# Reading a minibinder's interface with cystatin A

A proline sits in a loop of cystatin A, offering a partner both a rigid nonpolar ring and a backbone oxygen. Nearby lie a valine-bearing strand and the N-terminal stretch of this cysteine protease inhibitor. What should a helical minibinder of 85 residues place against such a surface?

The target: MIPGGLTDAKPATPEIQEMVNKFKTQLEEETNENYEEFEAVEYKTQVVAGINYYVKVRVGEDRYIHMKIFKPLPGQNQDLVLSGYQIDKSKNDELIGFQ

The starting binder: ESERERYLREMDRNVRNVMKHLEENVDKVTKEEAQDYLAVANPFRDILEEVFGKYDESNKEKMEALKEYRKRVEKIVKELEKKLQ

The two are predicted to dock like this:
């Protein structure tokens, strides 16, 4: 068990796919790339002042992006935040915490 | 403080803060708000089950605290689900 409350990796669900899809256009603009493939494959979660989701997203053959998405504590209609990402990951790169 | 000790302390603080927020608000949550609250409460419950279920079982005091947290969050989730009805 990794400290910080990071769960084991779980297979992505349709809900996780919907979550990453919200940030696809933003990610394409920031990386200057068009992702024809954008498939969430697995994720981990972490308790913070809300929930952090670390999601492994396949964008090509042995091309992955790790996305960090924050769901704040509930209240006044607060939406998900793309907190960061790491490009150029491979299939077997483990999801780990990052800033 | 070791890296492990820092992570455990931060996890404990975060879990307490989320639990407090949910417990303080659950009675006031409207039907319109309930889905937003469940979007946090459900993964929080799942994280508690996974993280605390793997904690050192030789520490009986911590295991009892984990069981109490599980009961509290499950009650919150059930109350939130009722508000959706």
């Amino acid at each position: 068990m990794i400290p910080g409350g990071l769960t084991d990796a779980k297979p992505a669900t349709p809900e996780i796919q919907e979550m990453v899809n919200k940030f696809k256009t933003q990610l394409e603009e920031e990386t200057n790339e068009n992702y024809e493939e954008f498939e969430a494959v697995e994720y981990k979660t972490q308790v913070v002042a809300g929930i952090n989701y670390y999601v492994k997203v396949r964008v090509g053959e042995d091309r992955y992006i790790h996305m960090k998405i924050f769901k704040p504590l509930p209240g006044q209609n607060q939406d998900l935040v793309l907190s960061g990402y790491q490009i150029d990951k491979s299939k077997n790169d483990e999801l780990i915490g990052f800033q | 403080e070791s890296e492990r000790e820092r992570y455990l302390r931060e996890m404990d603080r975060n879990v307490r803060n989320v639990m407090k927020h949910l417990e303080e608000n659950v009675d006031k949550v409207t039907k319109e708000e309930a889905q937003d609250y469940l979007a946090v409460a459900n993964p929080f419950r799942d994280i508690l089950e996974e993280v605390f279920g793997k904690y050192d079982e030789s520490n009986k005091e911590k295991m009892e605290a984990l069981k109490e947290y599980r009961k509290r969050v499950e009650k919150i989730v059930k109350e939130l689900e009722k508000k959706l009805q």

Every structure and binding outcome here comes from computation, not measurement. Each round makes one swap in the incumbent, the best binder so far.

## Round 1: Ile47Thr

Ile47, in the binder's second helix, rests against target Thr7, Thr45, Gln46 and Val47. Is Ile47Thr deleterious to binding?

Prediction: No, it is neutral, and the incumbent stays. Threonine keeps only target Val47. New contacts elsewhere, including a salt bridge from binder Asp36 to target Lys71, may compensate.

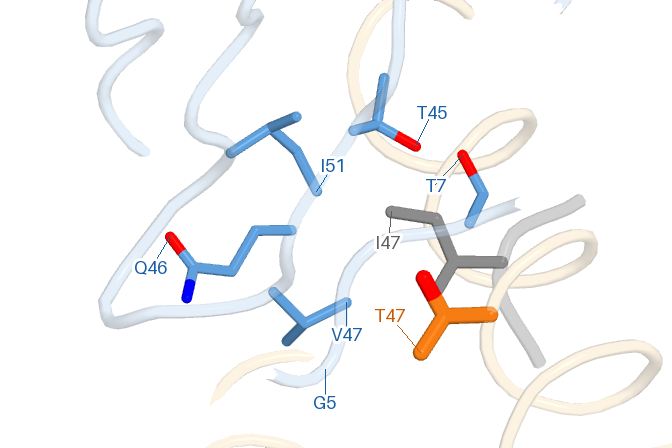
Ile47Thr near target Thr7, Thr45, Gln46 and Val47, with the old side chain gray, the new one orange and target residues blue. Each close-up shows one of several predicted models, with close polar atoms joined by dashes; the discussion ignores those that don't recur across predictions.

## Round 2: Phe44Leu

Binder Phe44, in the same helix, leans on target Val47. True or false: Phe44Leu strengthens binding.

Prediction: True, modelled binding improves, making this the incumbent. Leucine only grazes Val47, but binder Asp36 pairs with target Lys71, and binder Ala39 meets target Tyr53 and Lys71. Perhaps the smaller side chain lets the helix settle differently.

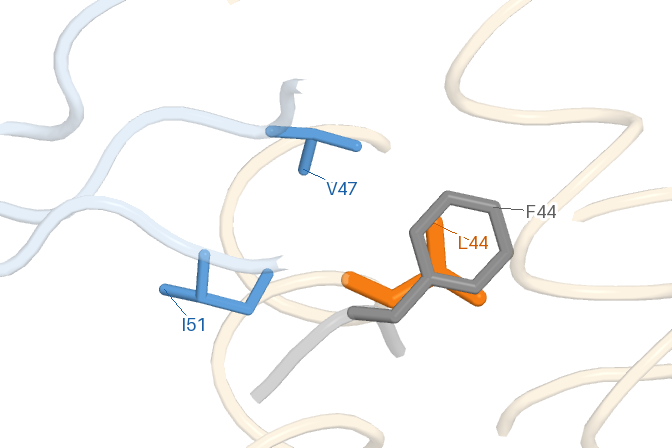
Phe44Leu beside target Val47 and Ile51.

## Round 3: Val40Pro

Val40, in the binder's second helix, nestles among target Ile51, Lys71 and Pro74. Does Val40Pro weaken the interaction?

Prediction: Yes, it is expected to, so valine stays. Proline trades target Lys71 for Leu73, and binder Asp36 and Ala39 lose their new contacts. Lacking a backbone amide hydrogen, proline may distort the helix.

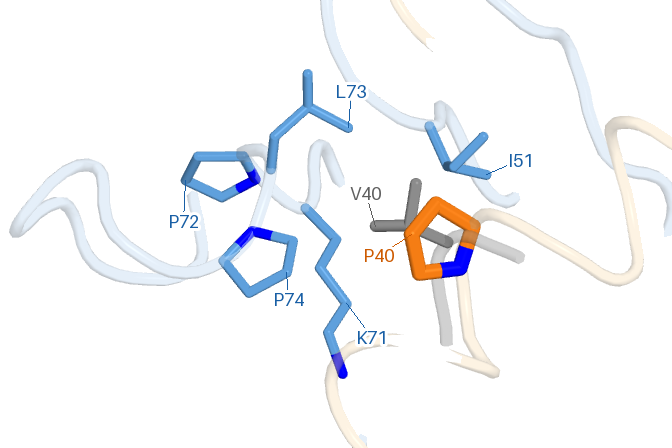
Val40Pro among target Ile51, Lys71, Leu73 and Pro74.

## Round 4: Ile47Thr

With Leu44 in place, binder Ile47 touches target Thr7 and Val47. Is Ile47Thr deleterious here?

Prediction: No; it is advantageous, and joins the incumbent. Threonine retains only target Val47, and binder Glu50 also leaves target Thr7, so the contacts do not explain the gain. Only Phe44Leu separates this from round 1: a swap's value can depend on its neighbours.

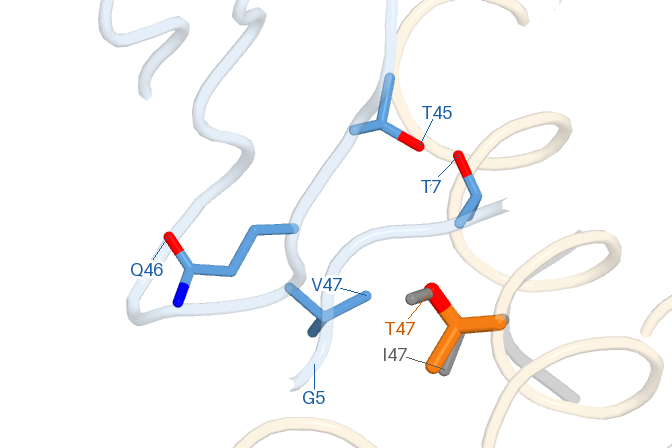
Ile47Thr near target Thr7 and Val47.

## Round 5: Asn17Ile

Asn17, in the binder's first helix, has no lasting target contact. True or false: Asn17Ile strengthens binding.

Prediction: False; computed binding is essentially unchanged, and asparagine stays. Isoleucine brushes target Leu73, probably burying too little surface to matter.

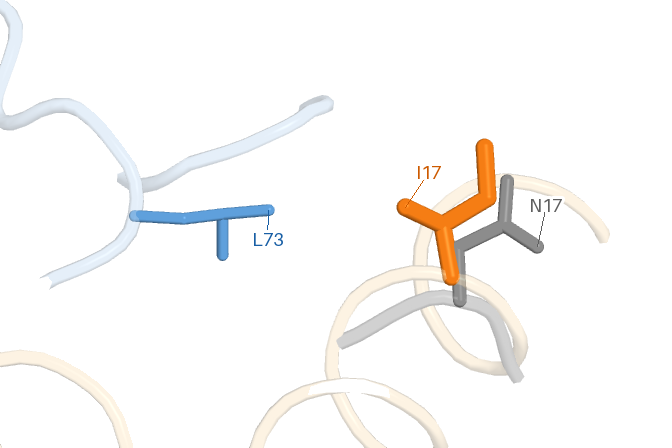
Asn17Ile beside target Leu73.

## Round 6: Val40Pro

Binder Val40 still contacts target Ile51, Lys71 and Pro74. Does Val40Pro weaken the interaction now that the binder carries Thr47?

Prediction: Yes, the modelled interaction weakens, and the incumbent holds. Proline again touches target Ile51, Leu73 and Pro74, while binder Asp36 loses its salt bridge. Both proline variants give up target Lys71, suggesting a shared cause.

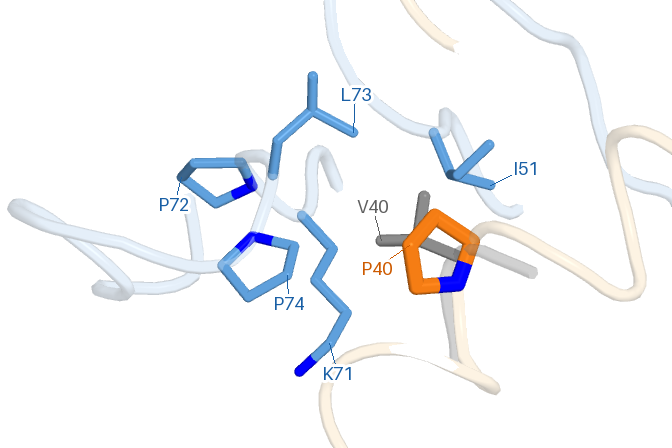
Val40Pro facing target Ile51 and Lys71 through Pro74.

## Round 7: Ala39Met

Binder Ala39, in the second helix, touches target Lys71 and hydrogen-bonds through its backbone to target Tyr53. Is Ala39Met deleterious to binding?

Prediction: No, it is neutral, and is not kept. Methionine preserves both contacts and adds packing against target Glu15 and Tyr53. Ordering a flexible chain may cost what that packing earns.

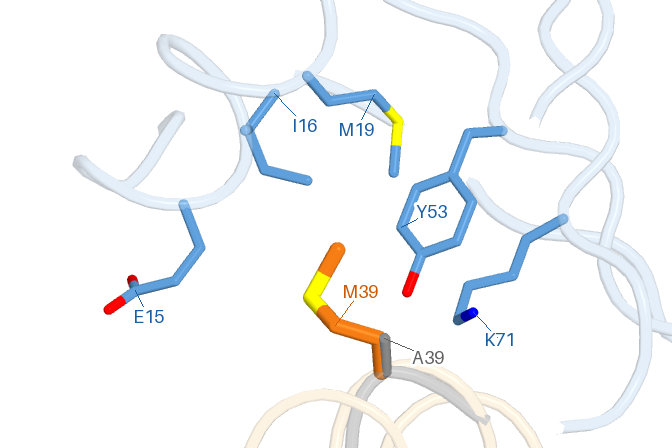
Ala39Met near target Glu15, Tyr53 and Lys71.

## Round 8: Glu79Lys

Glu79, in the binder's third helix, makes no regular contact with the target. True or false: Glu79Lys strengthens binding.

Prediction: False; expected binding hardly moves, and glutamate stays. Lysine finds no partner either, so the reversed charge is probably too remote.

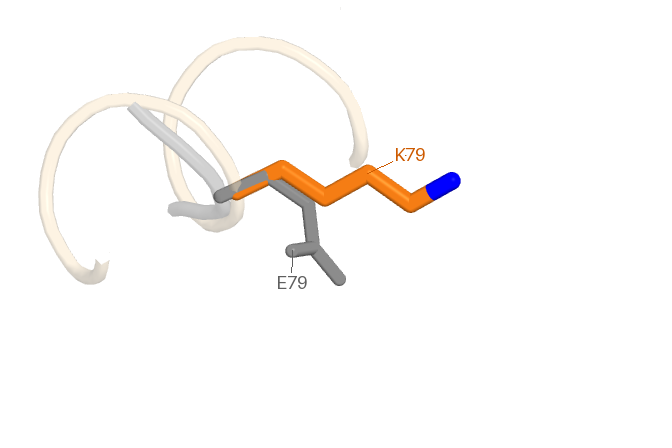
Glu79Lys, with no target residue close enough to draw.

## Round 9: Leu44Lys

Binder Leu44 just reaches target Val47. Does Leu44Lys weaken the interaction?

Prediction: Yes, computed binding is far weaker, and leucine stays. The variant cannot be placed reliably on the target, so its contacts are unknown. A plausible cause is the cost of burying a charge in nonpolar surroundings.

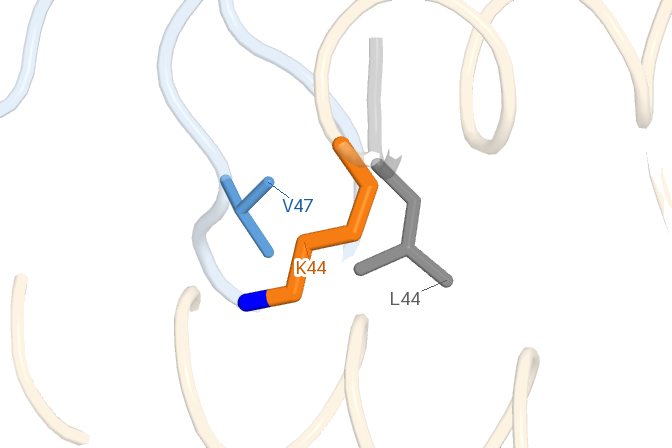
Leu44Lys laid onto the earlier design's pose, beside target Val47.

## Round 10: Val15Phe

Val15, in the binder's first helix, sits against target Val47. Is Val15Phe deleterious to binding?

Prediction: Yes, deleterious, and the swap is dropped. Phenylalanine scarcely meets that valine. Despite some gains elsewhere, binder Tyr7, Met11 and Thr47 lose contacts with target Gly4, Gly5 and Val47, respectively. The ring may be too bulky for this space.

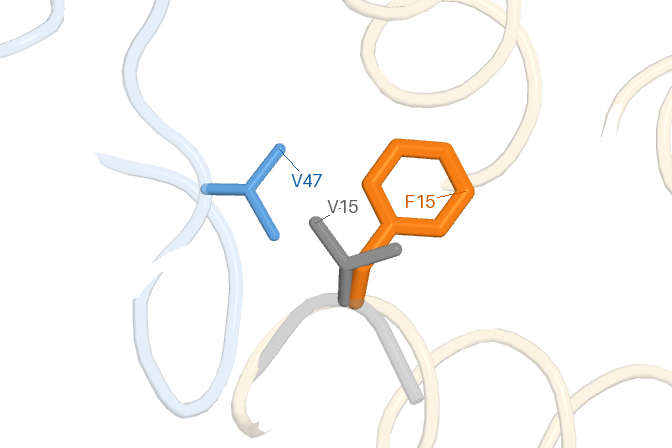
Val15Phe beside target Val47.

## Round 11: Gln35Met

Gln35, in the binder's second helix, lies against target Glu15, itself in a helix. True or false: Gln35Met strengthens binding.

Prediction: False; modelled binding is about the same, and glutamine stays. Methionine keeps the contact, and binder Tyr7 picks up target Ile2. A polar tip seems optional here.

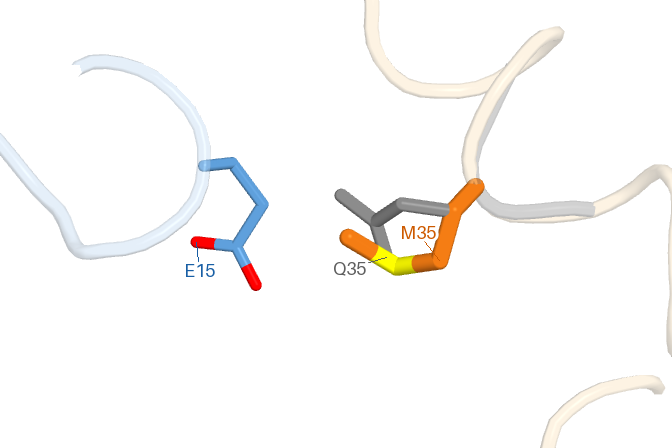
Gln35Met beside target Glu15.

## Round 12: Lys54Arg

Lys54, late in the binder's second helix, forms a salt bridge with target Asp8. Does Lys54Arg weaken the interaction?

Prediction: No, the computed interaction is essentially unaffected, and lysine stays. Arginine makes the same bridge, as its shared positive charge would suggest.

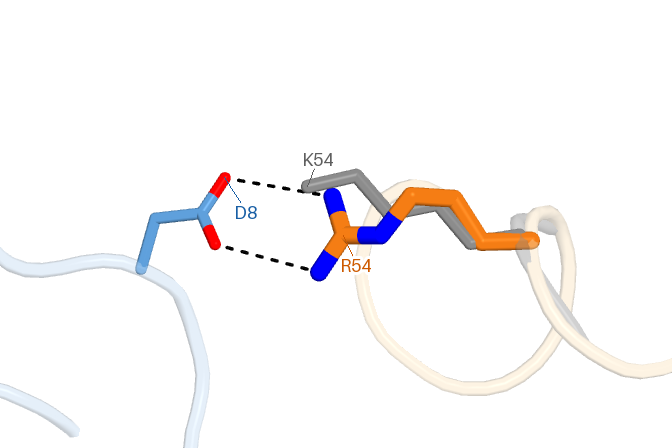
Lys54Arg beside target Asp8.

## Round 13: His21Leu

His21, in the binder's first helix, presses against target Leu73 and Pro74 and hydrogen-bonds to that proline's backbone. Is His21Leu deleterious to binding?

Prediction: Yes, severely so, and histidine stays. Leucine touches both residues but cannot form the hydrogen bond, and binder Val15 and Val40 each lose a contact. That bond probably anchors the loop in a way nonpolar packing cannot.

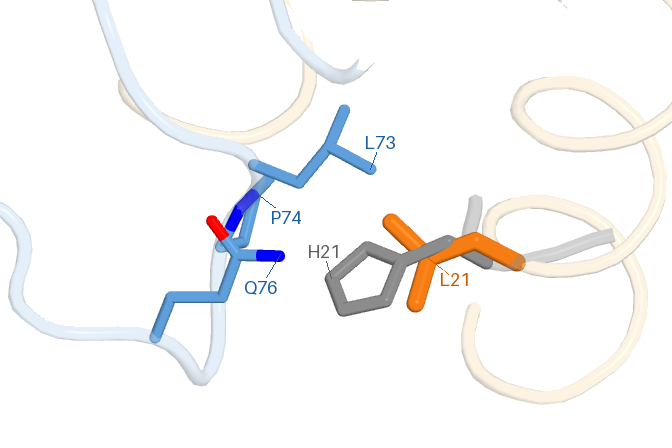
His21Leu near target Leu73, Pro74 and Gln76.

## Round 14: Glu50Asp

Binder Glu50, in the second helix, forms a salt bridge with target Lys10. It also touches target Asp8 and hydrogen-bonds to its backbone, bringing like charges close. True or false: Glu50Asp strengthens binding.

Prediction: False; expected binding is essentially unchanged, and glutamate stays. Aspartate keeps all these interactions and adds target Thr7, apparently leaving the balance of attraction and repulsion intact.

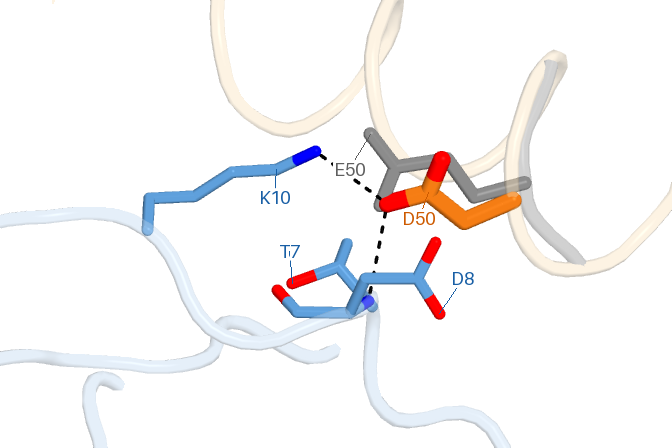
Glu50Asp near target Thr7, Asp8 and Lys10.

## Round 15: Asp56Ala

Asp56, toward the end of the binder's second helix, has no stable target contact. Does Asp56Ala weaken the interaction?

Prediction: No, the modelled interaction tightens, giving a new incumbent. Alanine has no target partner either. Binder Val51 gains target Thr7, while several contacts disappear, including binder Lys54's salt bridge. None of this clearly explains the gain, though alanine's preference for helices or the removal of a charge might contribute.

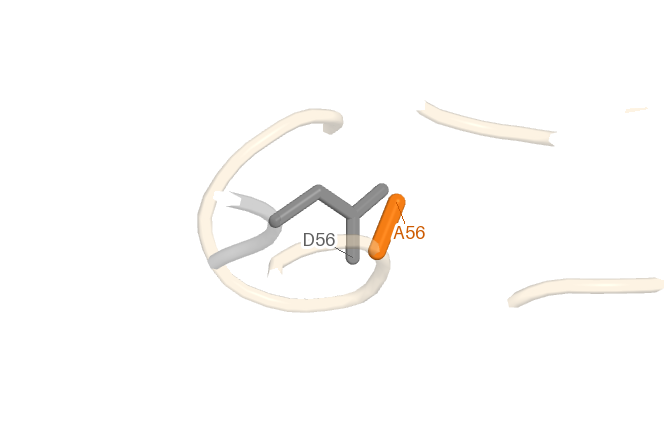
Asp56Ala, with no target residue near enough to show.

## Round 16: Ala39Val

Binder Ala39 still touches target Lys71, its backbone bonded to target Tyr53. Is Ala39Val deleterious to binding?

Prediction: No, it is neutral, and alanine stays. Valine keeps both contacts and also rests on Tyr53. The tolerance may arise because a backbone hydrogen bond needs no particular side chain.

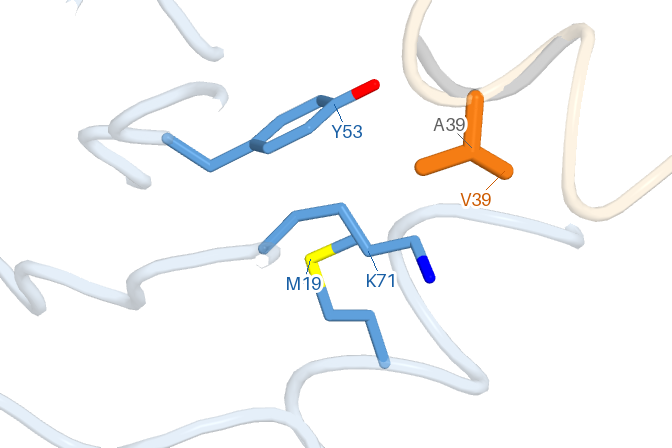
Ala39Val near target Met19, Tyr53 and Lys71.

## Round 17: Thr47Ala

Binder Thr47 contacts target Val47. True or false: Thr47Ala strengthens binding.

Prediction: False; computed binding holds level, and threonine stays. Alanine only skims target Thr7 and Val47, suggesting that neither threonine's hydroxyl nor its packing is essential.

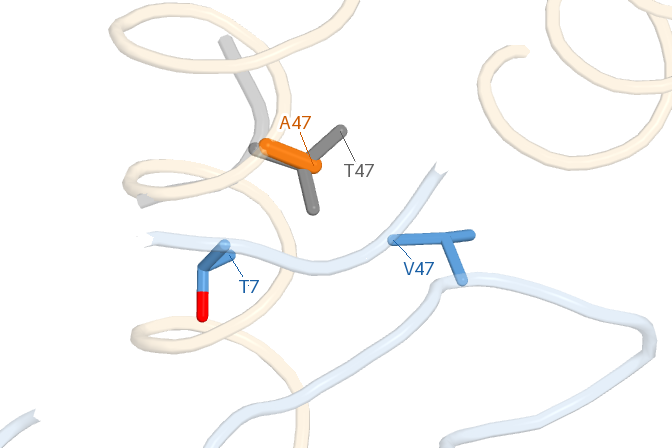
Thr47Ala near target Thr7 and Val47.

## Round 18: Ala39Tyr

Consider binder Ala39 again, with its target partners Tyr53 and Lys71. Does Ala39Tyr weaken the interaction?

Prediction: No, the modelled interaction is essentially unaffected, and the incumbent holds. Tyrosine keeps both partners, reaches target Glu15 and Met19, and hydrogen-bonds to the Glu15 backbone. There seems to be room here, but little reward for filling it.

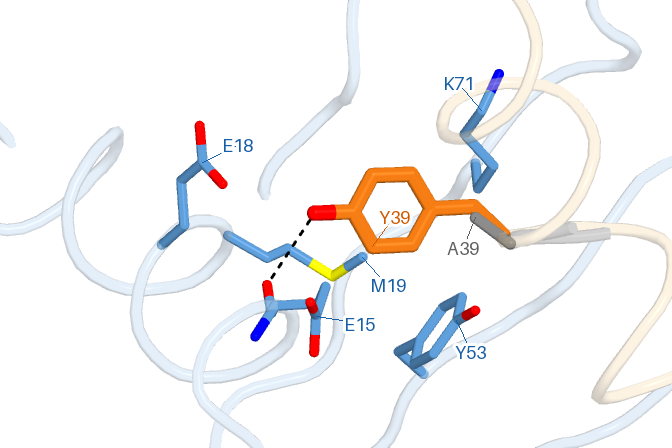
Ala39Tyr among target Glu15, Met19, Tyr53 and Lys71.

## Round 19: Val51Phe

Val51, in the binder's second helix, lies against Gly5 and Thr7 of the target's N-terminal stretch. Is Val51Phe deleterious to binding?

Prediction: Yes, deleterious, so valine stays. Phenylalanine keeps no consistent target contact, probably because its ring cannot fit where valine does.

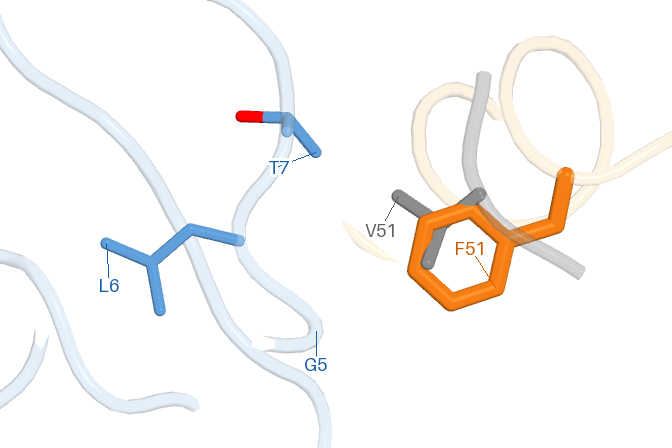
Val51Phe near target Gly5, Leu6 and Thr7.

## What does cystatin A want from a binder?

The best design overall: ESERERYLREMDRNVRNVMKHLEENVDKVTKEEAQDYLAVANPLRDTLEEVFGKYAESNKEKMEALKEYRKRVEKIVKELEKKLQ

It carries Phe44Leu, Ile47Thr and Asp56Ala, and is predicted to bind far better than the start, with a confidently modelled interface.

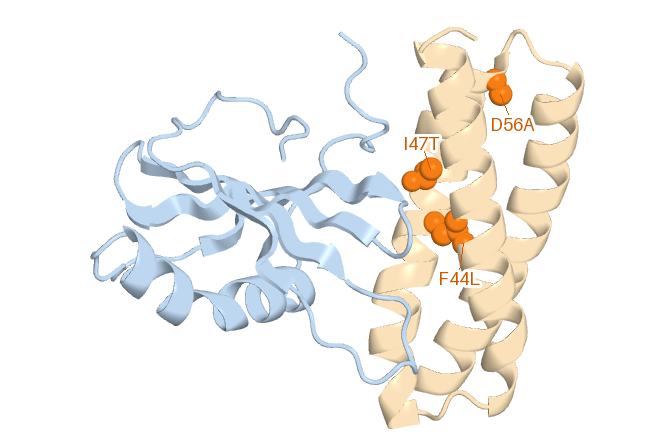
The whole final complex, with the target pale blue, the binder pale orange and side chains that differ from the start as orange spheres.

At the target's Pro74 loop, the predictions favor a side chain that both packs and hydrogen-bonds, as binder His21 does, supported by binder Val18, Tyr37 and Val40. Along the target's Val47 and N-terminal stretch, they favor modest, uncharged binder residues: valine at 15 and 51, leucine at 44, and threonine or alanine at 47.

Around that patch, the favored design pairs binder Asp36 with target Lys71, and binder Glu50, for which aspartate does about as well, with target Lys10. Binder position 39 offers its backbone to target Tyr53 and accepts small or large side chains. Away from the interface, alanine is preferred to aspartate at binder position 56.

In the binder, the predictions argue against phenylalanine at 15, 44 or 51, lysine at 44, proline at 40 and giving up His21's hydrogen bond. Extra contacts alone do not ensure better predicted binding.